# Reworking a Helical Minibinder against a Bacterial Response Regulator

A methionine sits near the middle of this binding site, on a helix of the target, where its long, flexible, nonpolar side chain meets several binder residues at once. The target is a response regulator transcription factor from Bacteroidota, and the sequence shown may be one domain of it. The binder is an 85-residue minibinder. Structures and outcomes alike are computed, not measured, and any forecast about binding here may be mistaken.

Target sequence: MIKVLIADKNFLSRVGLELLVGELKGFELVPTVCGDKHDLISQLQLSKPHLLIADFTSLGIEAEELKGIVKKFPKIKFLVITEMLSKNNLTKVMESGITSYLLKDCDKTEILEAVNSTIKGEKFICGKIVSFLTAVKEIKSTNSFIKSLGCDGMSVTDREIDIIRGIAEGLSNKLIADKLKLSTHTVNTHRKNIMSKLGVNNTAGVVMFAVKNQLLETNFSLFE

Starting binder sequence: SSAEFARIMRAVRRVIRAYLAYLTGEPFDGEDRSADDIIEAASRVVAEIDEALRENAGAEGEGAKRNEEYQDARDVLILILFLLS

Modelled complex:
Amino acid sequence: MIKVLIADKNFLSRVGLELLVGELKGFELVPTVCGDKHDLISQLQLSKPHLLIADFTSLGIEAEELKGIVKKFPKIKFLVITEMLSKNNLTKVMESGITSYLLKDCDKTEILEAVNSTIKGEKFICGKIVSFLTAVKEIKSTNSFIKSLGCDGMSVTDREIDIIRGIAEGLSNKLIADKLKLSTHTVNTHRKNIMSKLGVNNTAGVVMFAVKNQLLETNFSLFE
Amino acid sequence: SSAEFARIMRAVRRVIRAYLAYLTGEPFDGEDRSADDIIEAASRVVAEIDEALRENAGAEGEGAKRNEEYQDARDVLILILFLLS
């Protein structure tokens, strides 16, 4: 059994995360509520969970403090989930040594994917954060993308290209589904197929692949 | 200085290109770069950016524009370091 501590002072967020993790086989929740940094540190010491899912902002913890907490518990996988933060705070969180970083507006599928990746030690970051940090703008023509992929070996469909565009724009699965008039289930199926075809294991990889192939226009000359 | 800015930005672009090649299993400059090689290069360039930002604190005009580009580059390098770590 994988022990999970959920540390979020907000009642609705905490209950929602508990419900989602409860759907996963082989996971068990630490039965506690953390109200501040002291509670978090005490519970990490006492229960020694394999995975922490935390909104550190709800606990009054500053982004600068995360590195010290992560270093104190090197065997624990950290999955951070917050509202969108400033770029400065985002990069501090990313420098702290956590494994995964999500936004609270992520849908169920993305949250469950992140949990499974995080417990394996695989980095996971919400595509909206990647797009924000890389200053992604509108995507160039679909025809340019198809040409950049080369011959039939990739077999990326027009529908999959539409999904890649939505991912690269930082849209949630729900917004992509609404835009393309698809169910979220269908969007999730397409995302998995895209990741397999591109040889990437997360949304961040999809965005960076699209940048490499000049399918995204960014404000940064850094990607030239 | 302007020369320093150009040199640092060339180093940033080289790190980004090396990471993108690594991501798809391609060699960079004829060599297969490891994640550790890229981490080391990215970390070194971030340190150079941090020093440049400290030295040019409070700059105006072109210096302020350069500081904005330094910060944008730093954000991308931190993202790369996160993904590779």

The methionine is Met208. In the starting model, the binder's Tyr19, Leu20 and Leu23, all on helix 1, rest against it. Nearby, binder Arg13 and Ile16 meet target Leu222, and Ile16 also touches Phe223. The binder's helix 3 covers the other side: Leu79 meets Met94 and Val130, while Phe82 sits among Met94, Ile98, Thr99, Lys123 and Ile125. Charge matters at the edges, where binder Arg74 pairs with target Glu95 and binder Glu26 with target Lys212. Each candidate below changes the running best, which at first is this starting design.

## Glutamine for Arg13, Methionine for Arg74, Methionine for Leu83, Aspartate for Ser85

The first candidate places glutamine in place of Arg13 on helix 1, methionine in place of Arg74 and Leu83 on helix 3, and aspartate in place of Ser85 in the end loop. Owing to these four mutations, the complex is predicted to weaken greatly, and the running best stays. Gln13 loses Leu222, and Met74 loses the salt bridge to Glu95. Met83 trades Ala204 for Lys123, to which Asp85 now forms a salt bridge in place of serine's hydrogen bond. The new ion pair evidently does not make up for the losses, though no single mutation can be blamed.

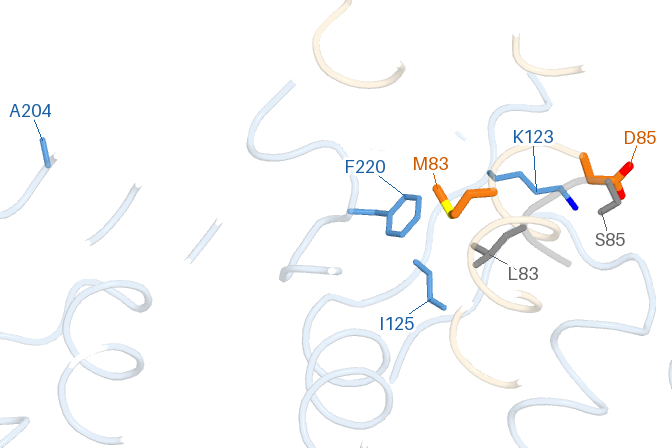
Methionine in place of Leu83 and aspartate in place of Ser85, with old side chains gray, new ones orange, and target residues Lys123, Ile125, Ala204 and Phe220 blue. In every panel, a dashed line is a polar contact in that particular model; the text follows the consensus of the predictions, so the two can differ.

## Valine for Leu20, Tyrosine for Glu26, Isoleucine for Asp72, Glutamine for Asp75

This candidate has valine in place of Leu20 on helix 1, tyrosine in place of Glu26 in the following loop, and isoleucine in place of Asp72 and glutamine in place of Asp75 on helix 3. Entry note: the quadruple variant is predicted to bind the target less tightly than the running best, so it is set aside. Val20 keeps Lys212 but no longer reaches Met208, probably because it is shorter. Tyr26 gives up the salt bridge to Lys212 and touches Met154 instead. Ile72 still meets Phe220, while Gln75 exchanges Thr91 for Lys87 and Leu133. The four effects cannot be separated.

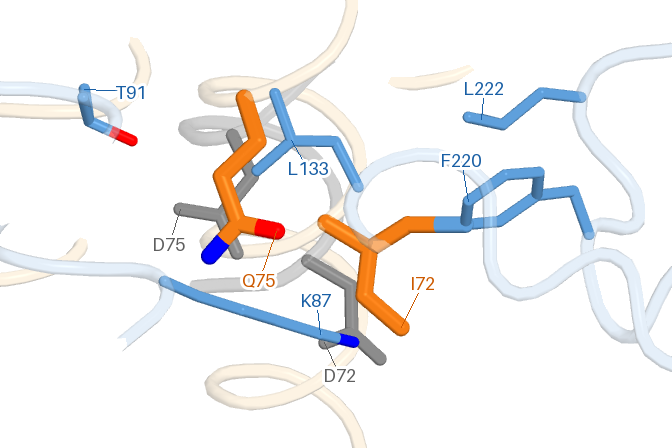
Glutamine in place of Asp75 and isoleucine in place of Asp72, near target residues Lys87, Thr91, Leu133, Phe220 and Leu222.

## Alanine for Arg7, Tryptophan for Phe82

Here alanine stands in place of Arg7 on helix 1, and tryptophan in place of Phe82 near the end of helix 3. Summed up in a word, the predicted effect of the pair is worse, and the running best is unchanged. Position 7 has no steady target contact before or after. Trp82 still rests against Met94, Lys123 and Ile125, and its side chain hydrogen-bonds to the backbone of Ile98, but contact with Thr99 is gone. Leu79 also loses Val130. A larger, two-ring side chain may fit this pocket less well, though the pair leaves that open.

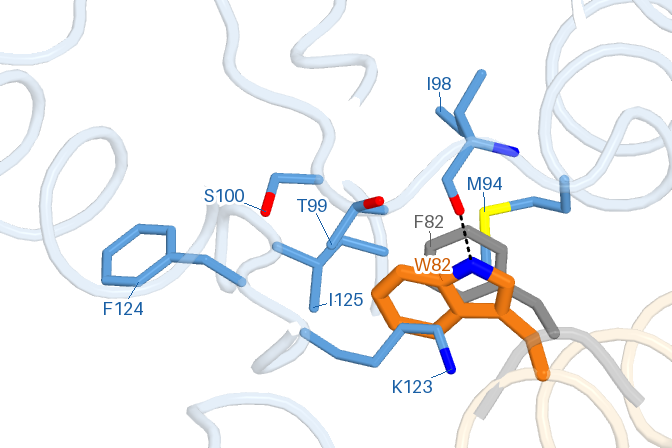
Tryptophan in place of Phe82, with target residues Met94, Ile98, Thr99, Ser100, Lys123, Phe124 and Ile125.

## Phenylalanine for Tyr19, Isoleucine for Leu20, Methionine for Phe82, Asparagine for Leu83

The next candidate carries phenylalanine in place of Tyr19 and isoleucine in place of Leu20 on helix 1, with methionine in place of Phe82 and asparagine in place of Leu83 on helix 3. Owing to this set, the complex is expected to weaken by a large margin, and it is not carried forward. In the running best, Tyr19 and Leu20 meet Met208, Phe82 fills its pocket, and Leu83 touches Ala204. The model of the variant is too uncertain to say which of these contacts survive, so the contacts cannot explain the result.

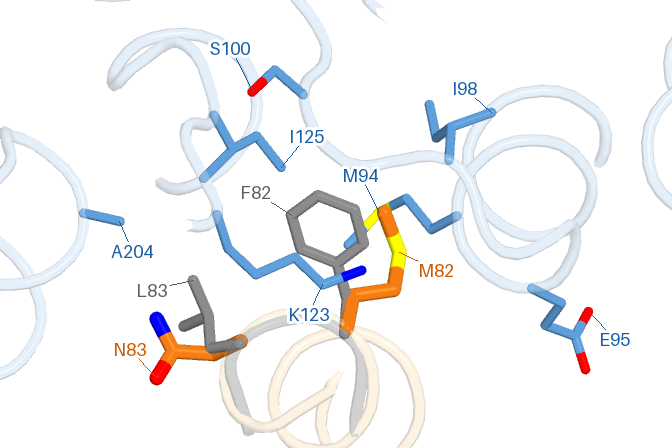
Methionine in place of Phe82 and asparagine in place of Leu83, laid onto the earlier design's pose beside target residues Met94, Glu95, Ile98, Ser100, Lys123, Ile125 and Ala204.

## Phenylalanine for Leu20, Leucine for Asp32, Alanine for Glu40, Isoleucine for Leu79

This candidate puts phenylalanine in place of Leu20 on helix 1, leucine in place of Asp32 in a loop, alanine in place of Glu40 on helix 2, and isoleucine in place of Leu79 on helix 3. Entry note: the variant is predicted to bind the target more tightly than the running best, and it replaces it. Phe20 keeps Met208 and Lys212 and adds Phe223. Ile79 keeps Met94 and Val130 and adds Leu133 and Met208. Positions 32 and 40 touch nothing on the target. The added nonpolar contact may outweigh the loss of Glu26's salt bridge to Lys212, but the credit remains shared.

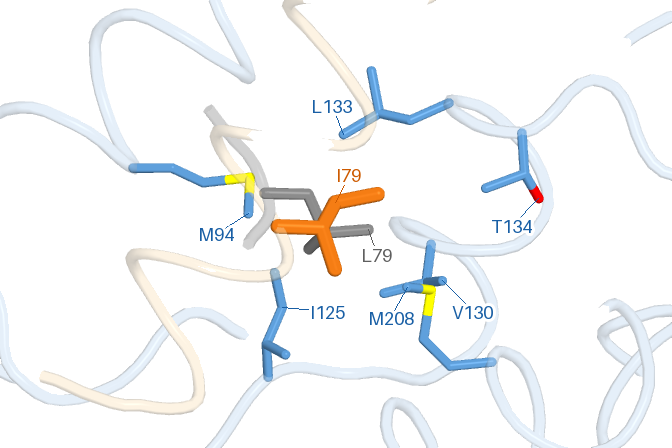
Isoleucine in place of Leu79, with target residues Met94, Ile125, Val130, Leu133, Thr134 and Met208.

## Alanine for Val12, Methionine for Leu23

Two helix 1 positions change: alanine in place of Val12 and methionine in place of Leu23. In a word, the predicted effect is better, and this pair joins the running best. Yet position 12 only grazes Leu222 in both models, and position 23 has no steady target contact in either. Arg13 even loses a hydrogen bond to Ser221. The contacts leave the improvement unexplained.

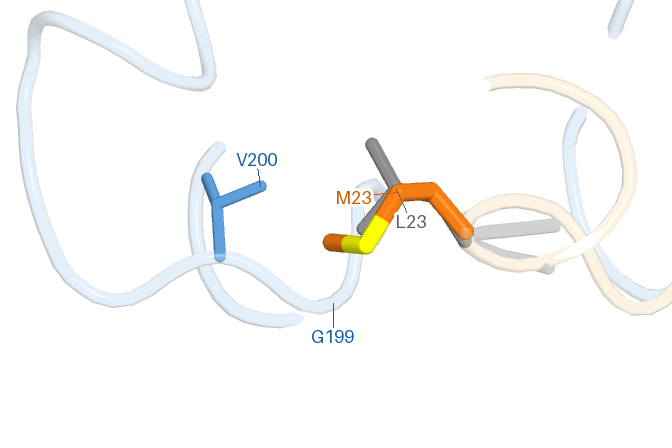
Methionine in place of Leu23, near target residues Gly199 and Val200.

## Tryptophan for Phe82

Tryptophan in place of Phe82 now appears alone, in the updated running best. Owing to this mutation, the complex is predicted to weaken greatly, so phenylalanine stays. Trp82 retains Met94, Lys123 and Ile125 and gains a hydrogen bond from its own backbone to Lys123, but loses Thr99 and Phe124. With no companion mutation to share the blame, the likeliest inference is that tryptophan is too bulky for this pocket.

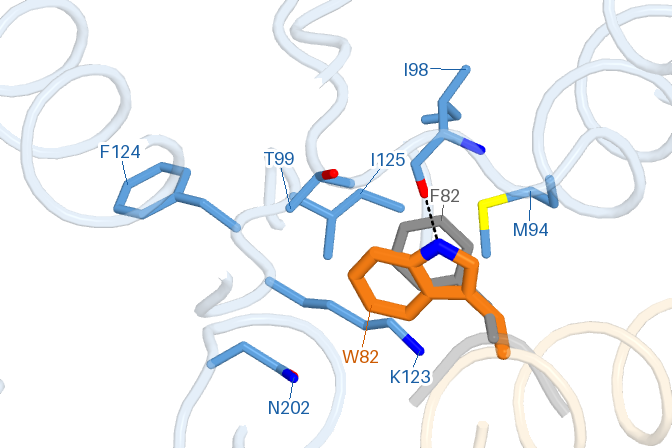
Tryptophan in place of Phe82, with target residues Met94, Ile98, Thr99, Lys123, Phe124, Ile125 and Asn202.

## Tryptophan for Phe20, Tyrosine for Ile80

This pair sets tryptophan in place of Phe20 on helix 1 and tyrosine in place of Ile80 on helix 3. Entry note: the double variant is predicted to bind the target far less tightly than the running best, which is kept. Trp20 holds Met208 and Lys212 and gains Phe209, but gives up Phe223. Tyr80 presses more firmly on Met208 than isoleucine did. Two larger side chains near the same methionine may crowd the site, although the pair does not show which matters more.

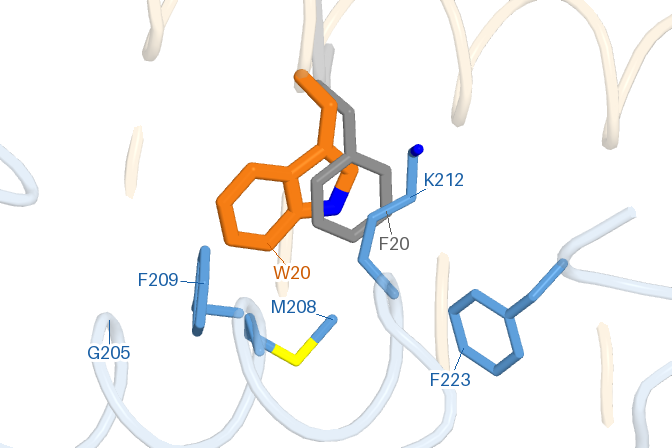
Tryptophan in place of Phe20, with target residues Gly205, Met208, Phe209, Lys212 and Phe223.

## Phenylalanine for Tyr19, Valine for Thr24, Glutamine for Arg74, Methionine for Val76

Helix 1 receives phenylalanine in place of Tyr19 and valine in place of Thr24; helix 3 receives glutamine in place of Arg74 and methionine in place of Val76. The one-word summary of the prediction is worse, and by a large margin, so none of the four is adopted. Phe19 grazes Met208 just as tyrosine did, and Val24 gains Phe209. Gln74, however, loses the salt bridge to Glu95, as an uncharged residue must. Met76 leaves Phe220, Leu222 and Phe223 for Met208 and Val211, and Ile16 loses Leu222 and Phe223 as well. The blame is shared.

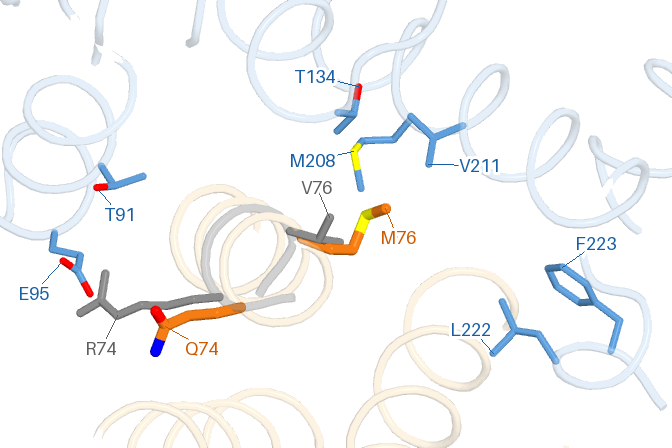
Methionine in place of Val76 and glutamine in place of Arg74, near target residues Thr91, Glu95, Thr134, Met208, Val211, Leu222 and Phe223.

## Tyrosine for Asp75

A single mutation follows on helix 3: tyrosine in place of Asp75. Owing to this mutation, the complex is predicted to strengthen, and tyrosine enters the running best. Asp75 touched only Leu133, whereas Tyr75 spans Lys87, Thr91 and Leu133. Val76 loses Leu222 in the same model. The likely gain is the broad aromatic surface, which can cover both the nonpolar leucine and the long side chain of the lysine.

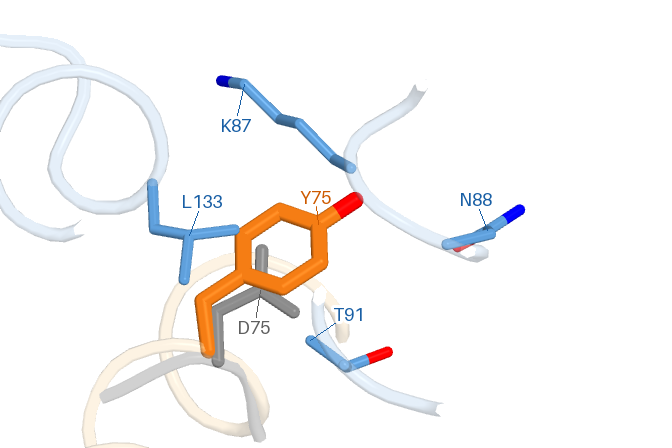
Tyrosine in place of Asp75, with target residues Lys87, Asn88, Thr91 and Leu133.

## Tryptophan for Met9, Tryptophan for Phe20, Glutamine for Val76, Phenylalanine for Ile79

This candidate combines tryptophan in place of Met9 and Phe20 on helix 1 with glutamine in place of Val76 and phenylalanine in place of Ile79 on helix 3. Entry note: the variant is predicted to bind the target far less tightly than the running best, and it is dropped. Several contacts actually grow: Trp9 settles on Leu222, Trp20 adds Phe209 while keeping Phe223, and Glu26 regains its salt bridge to Lys212. Against that, Gln76 exchanges Phe223 for Leu222, and Phe79 loses Leu133 and Met208 while gaining Ile125. The contacts do not settle which change does the harm.

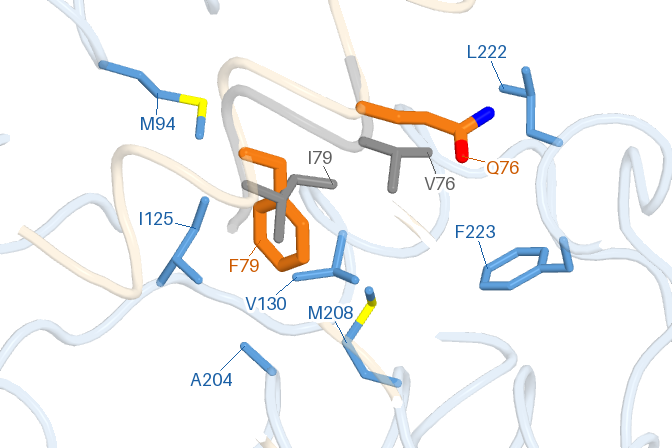
Phenylalanine in place of Ile79 and glutamine in place of Val76, near target residues Met94, Ile125, Val130, Ala204, Met208, Leu222 and Phe223.

## Phenylalanine for Ile78

Phenylalanine in place of Ile78, on helix 3, is tested alone. In a word, the predicted effect is worse, by a wide margin, and isoleucine remains. Ile78 touches Thr91, Met94 and Glu95; Phe78 keeps the first and last but loses Met94, and neighboring Arg74 loses its salt bridge to Glu95. The bulkier ring probably fits poorly here.

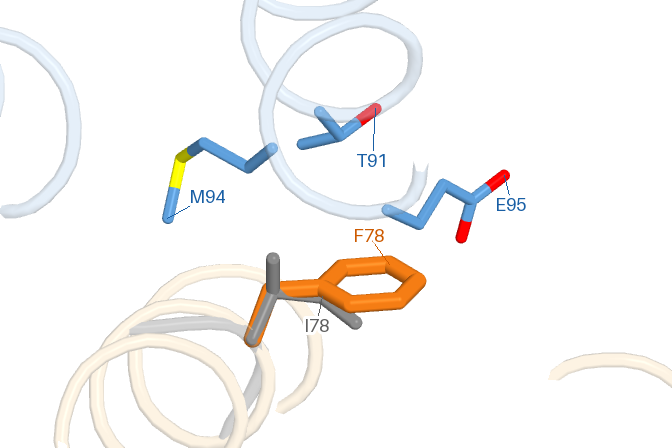
Phenylalanine in place of Ile78, with target residues Thr91, Met94 and Glu95.

## Arginine for Lys65, Leucine for Tyr70

Two more helix 3 positions change, with arginine in place of Lys65 and leucine in place of Tyr70. Owing to the pair, little is expected to change: the complex stays about as strong as before, and the running best is retained. Neither position has a steady target contact before or after, which fits the flat result.

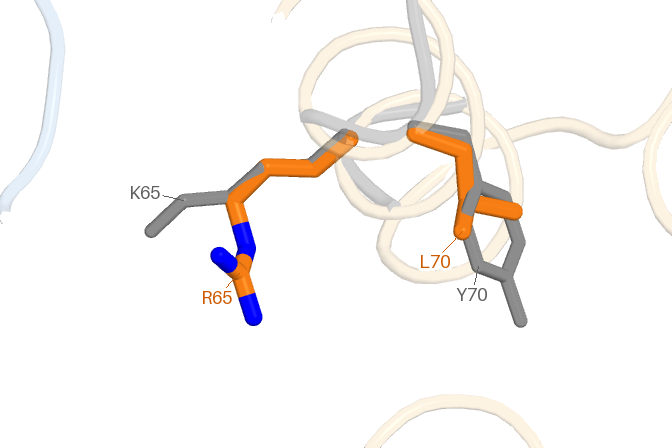
Arginine in place of Lys65 and leucine in place of Tyr70, with no target residue close enough to be drawn.

## Glutamate for Gln71, Methionine for Phe82

On helix 3, glutamate takes the place of Gln71 and methionine the place of Phe82. Entry note: this variant is predicted to bind the target less tightly than the running best, so it is not kept. Glu71 loses the hydrogen bond that glutamine made to Asn88. Met82 retains Met94, Ser100 and Ile125 and gains Ile98, but loses Lys123 and Phe124. Methionine lacks phenylalanine's flat ring, which may matter in this pocket, though the lost hydrogen bond could contribute too.

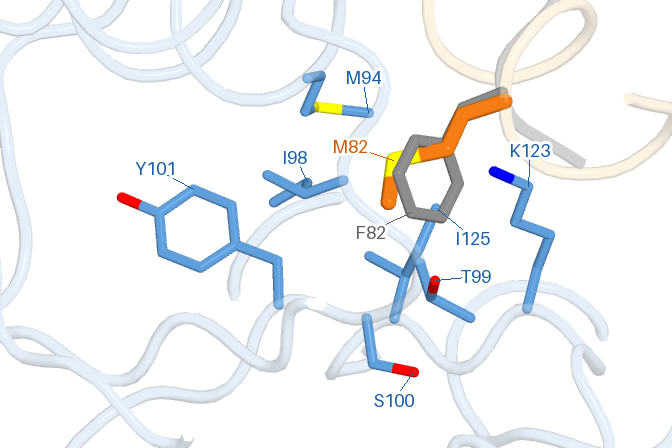
Methionine in place of Phe82, with target residues Met94, Ile98, Thr99, Ser100, Tyr101, Lys123 and Ile125.

## Tryptophan for Arg13, Glutamine for Ala73, Tryptophan for Tyr75, Glutamate for Ile78

This candidate has tryptophan in place of Arg13 on helix 1, and glutamine in place of Ala73, tryptophan in place of Tyr75 and glutamate in place of Ile78 on helix 3. Its predicted effect, in a word, is worse, and heavily so; the running best stands. Trp13 leaves Leu222 for Lys212, Leu215, Leu216 and Phe223. Gln73 makes only marginal contact, and Trp75 keeps all three of tyrosine's contacts. Glu78 loses Thr91 and Met94 and sits close to target Glu95, where like charges should repel. That is a plausible contributor, not an isolated cause.

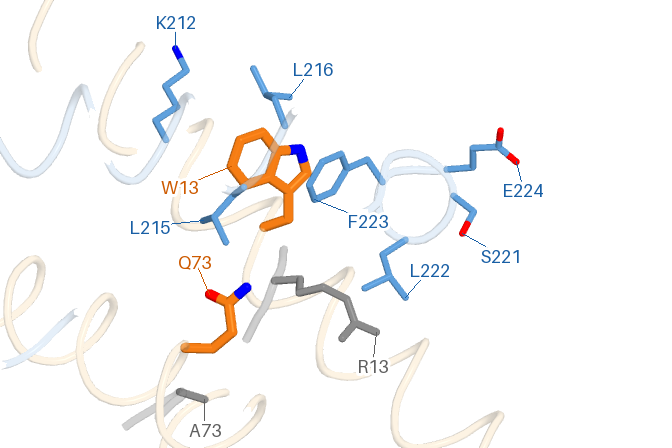
Tryptophan in place of Arg13 and glutamine in place of Ala73, near target residues Lys212, Leu215, Leu216, Ser221, Leu222, Phe223 and Glu224.

## Glutamate for Gly30, Arginine for Lys65

Glutamate in place of Gly30, in a loop, is paired with arginine in place of Lys65 on helix 3. Owing to these mutations, the complex is predicted to hold about as well as before, and neither is carried forward. Both positions lie away from the target. Tyr75 gains a hydrogen bond to Asn88, but the prediction shows no clear benefit from it.

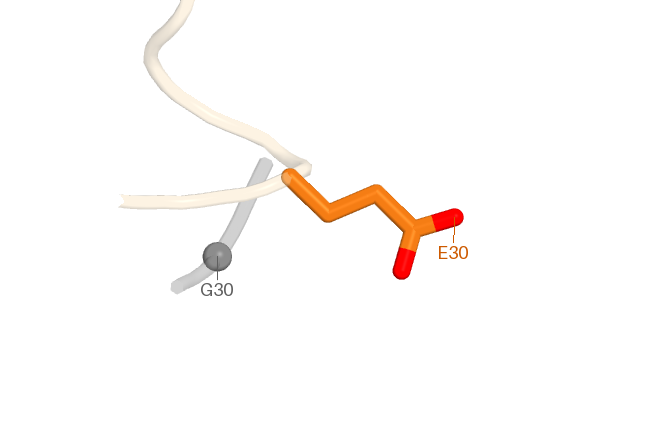
Glutamate in place of Gly30, with no target residue close enough to be drawn.

## Glutamate for Arg17, Glutamine for Ile80

Glutamate goes in place of Arg17 on helix 1, and glutamine in place of Ile80 on helix 3. Entry note: the variant is predicted to bind the target about as tightly as the running best, which is kept. Arg17 lies against Glu224; Glu17 meets Leu216 instead. Gln80 still touches Met208. The binder shifts in its pose: Met9 gains Phe223 and Arg13 moves from Leu222 to Phe220, while Ile16 loses Leu222 and Phe20 loses Phe223. Gains and losses may roughly cancel.

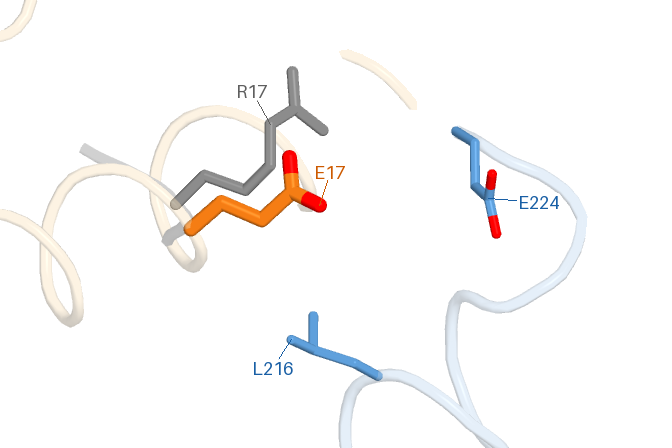
Glutamate in place of Arg17, near target residues Leu216 and Glu224.

## Phenylalanine for Ile16, Tyrosine for Phe82

The last candidate places phenylalanine in place of Ile16 on helix 1 and tyrosine in place of Phe82 on helix 3. In a word, the prediction is worse, by a large margin, and the running best survives. Phe16 keeps Phe223 but exchanges Leu222 for Met208. Tyr82 keeps Met94, Lys123 and Ile125, and its side chain hydrogen-bonds to the backbone of Thr99 and Phe124. Even so, the added polar hydroxyl may suit this largely nonpolar pocket poorly; the change at position 16 may also contribute.

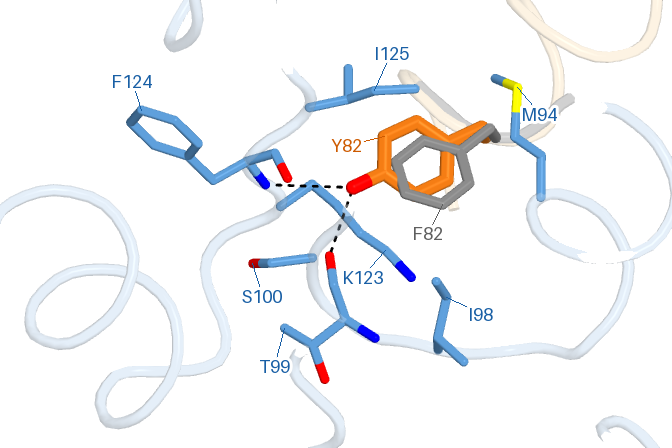
Tyrosine in place of Phe82, with target residues Met94, Ile98, Thr99, Ser100, Lys123, Phe124 and Ile125.

## The Final Design

The overall best is the design that took in tyrosine at position 75, together with the earlier mutations at positions 12, 20, 23, 32, 40 and 79. It is predicted to bind far better than the starting design, and its modelled interface is confident.

Final binder sequence: SSAEFARIMRAARRVIRAYFAYMTGEPFDGELRSADDIIAAASRVVAEIDEALRENAGAEGEGAKRNEEYQDARYVLIIILFLLS

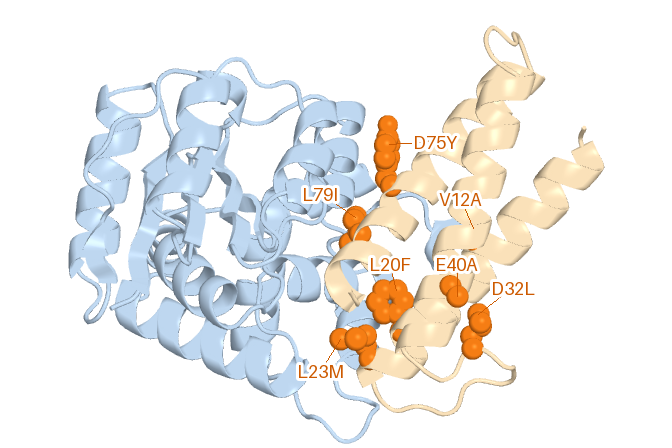
The whole final complex, target pale blue and binder pale orange, with side chains that differ from the start shown as orange spheres.

## What This Target Wants from a Binder

The predictions favor a mostly nonpolar binder face with a few well-placed polar contacts. The clearest lessons come from mutations tested alone. Position 75 favors tyrosine over aspartate, spanning target Lys87, Thr91 and Leu133. Position 78 favors isoleucine over the bulkier phenylalanine beside Met94 and Glu95. Position 82 favors phenylalanine over tryptophan; methionine and tyrosine also fare worse there, though always in company with other mutations.

Other preferences are less certain. Phenylalanine at position 20 and isoleucine at position 79 arrive together in an improved design, meeting the nonpolar surface around Met208. Valine, isoleucine and tryptophan at position 20, and phenylalanine at position 79, appear only in weaker combinations. Keeping Arg74 opposite target Glu95 is sensible, since both combinations that remove it are predicted to be far worse. Gln71, with its hydrogen bond to Asn88, also merits keeping, as do Arg13 and Ile16 near Leu222, though none of these is tested alone.

What the predictions advise against is extra bulk at positions 78 and 82 and, more tentatively, negative charge near Glu95. There is more freedom away from the target, at positions 30, 65 and 70, and the paired changes at 17 and 80 are also tolerated. Finally, a new contact is not a guarantee: several candidates gain contacts and are still predicted to bind less tightly.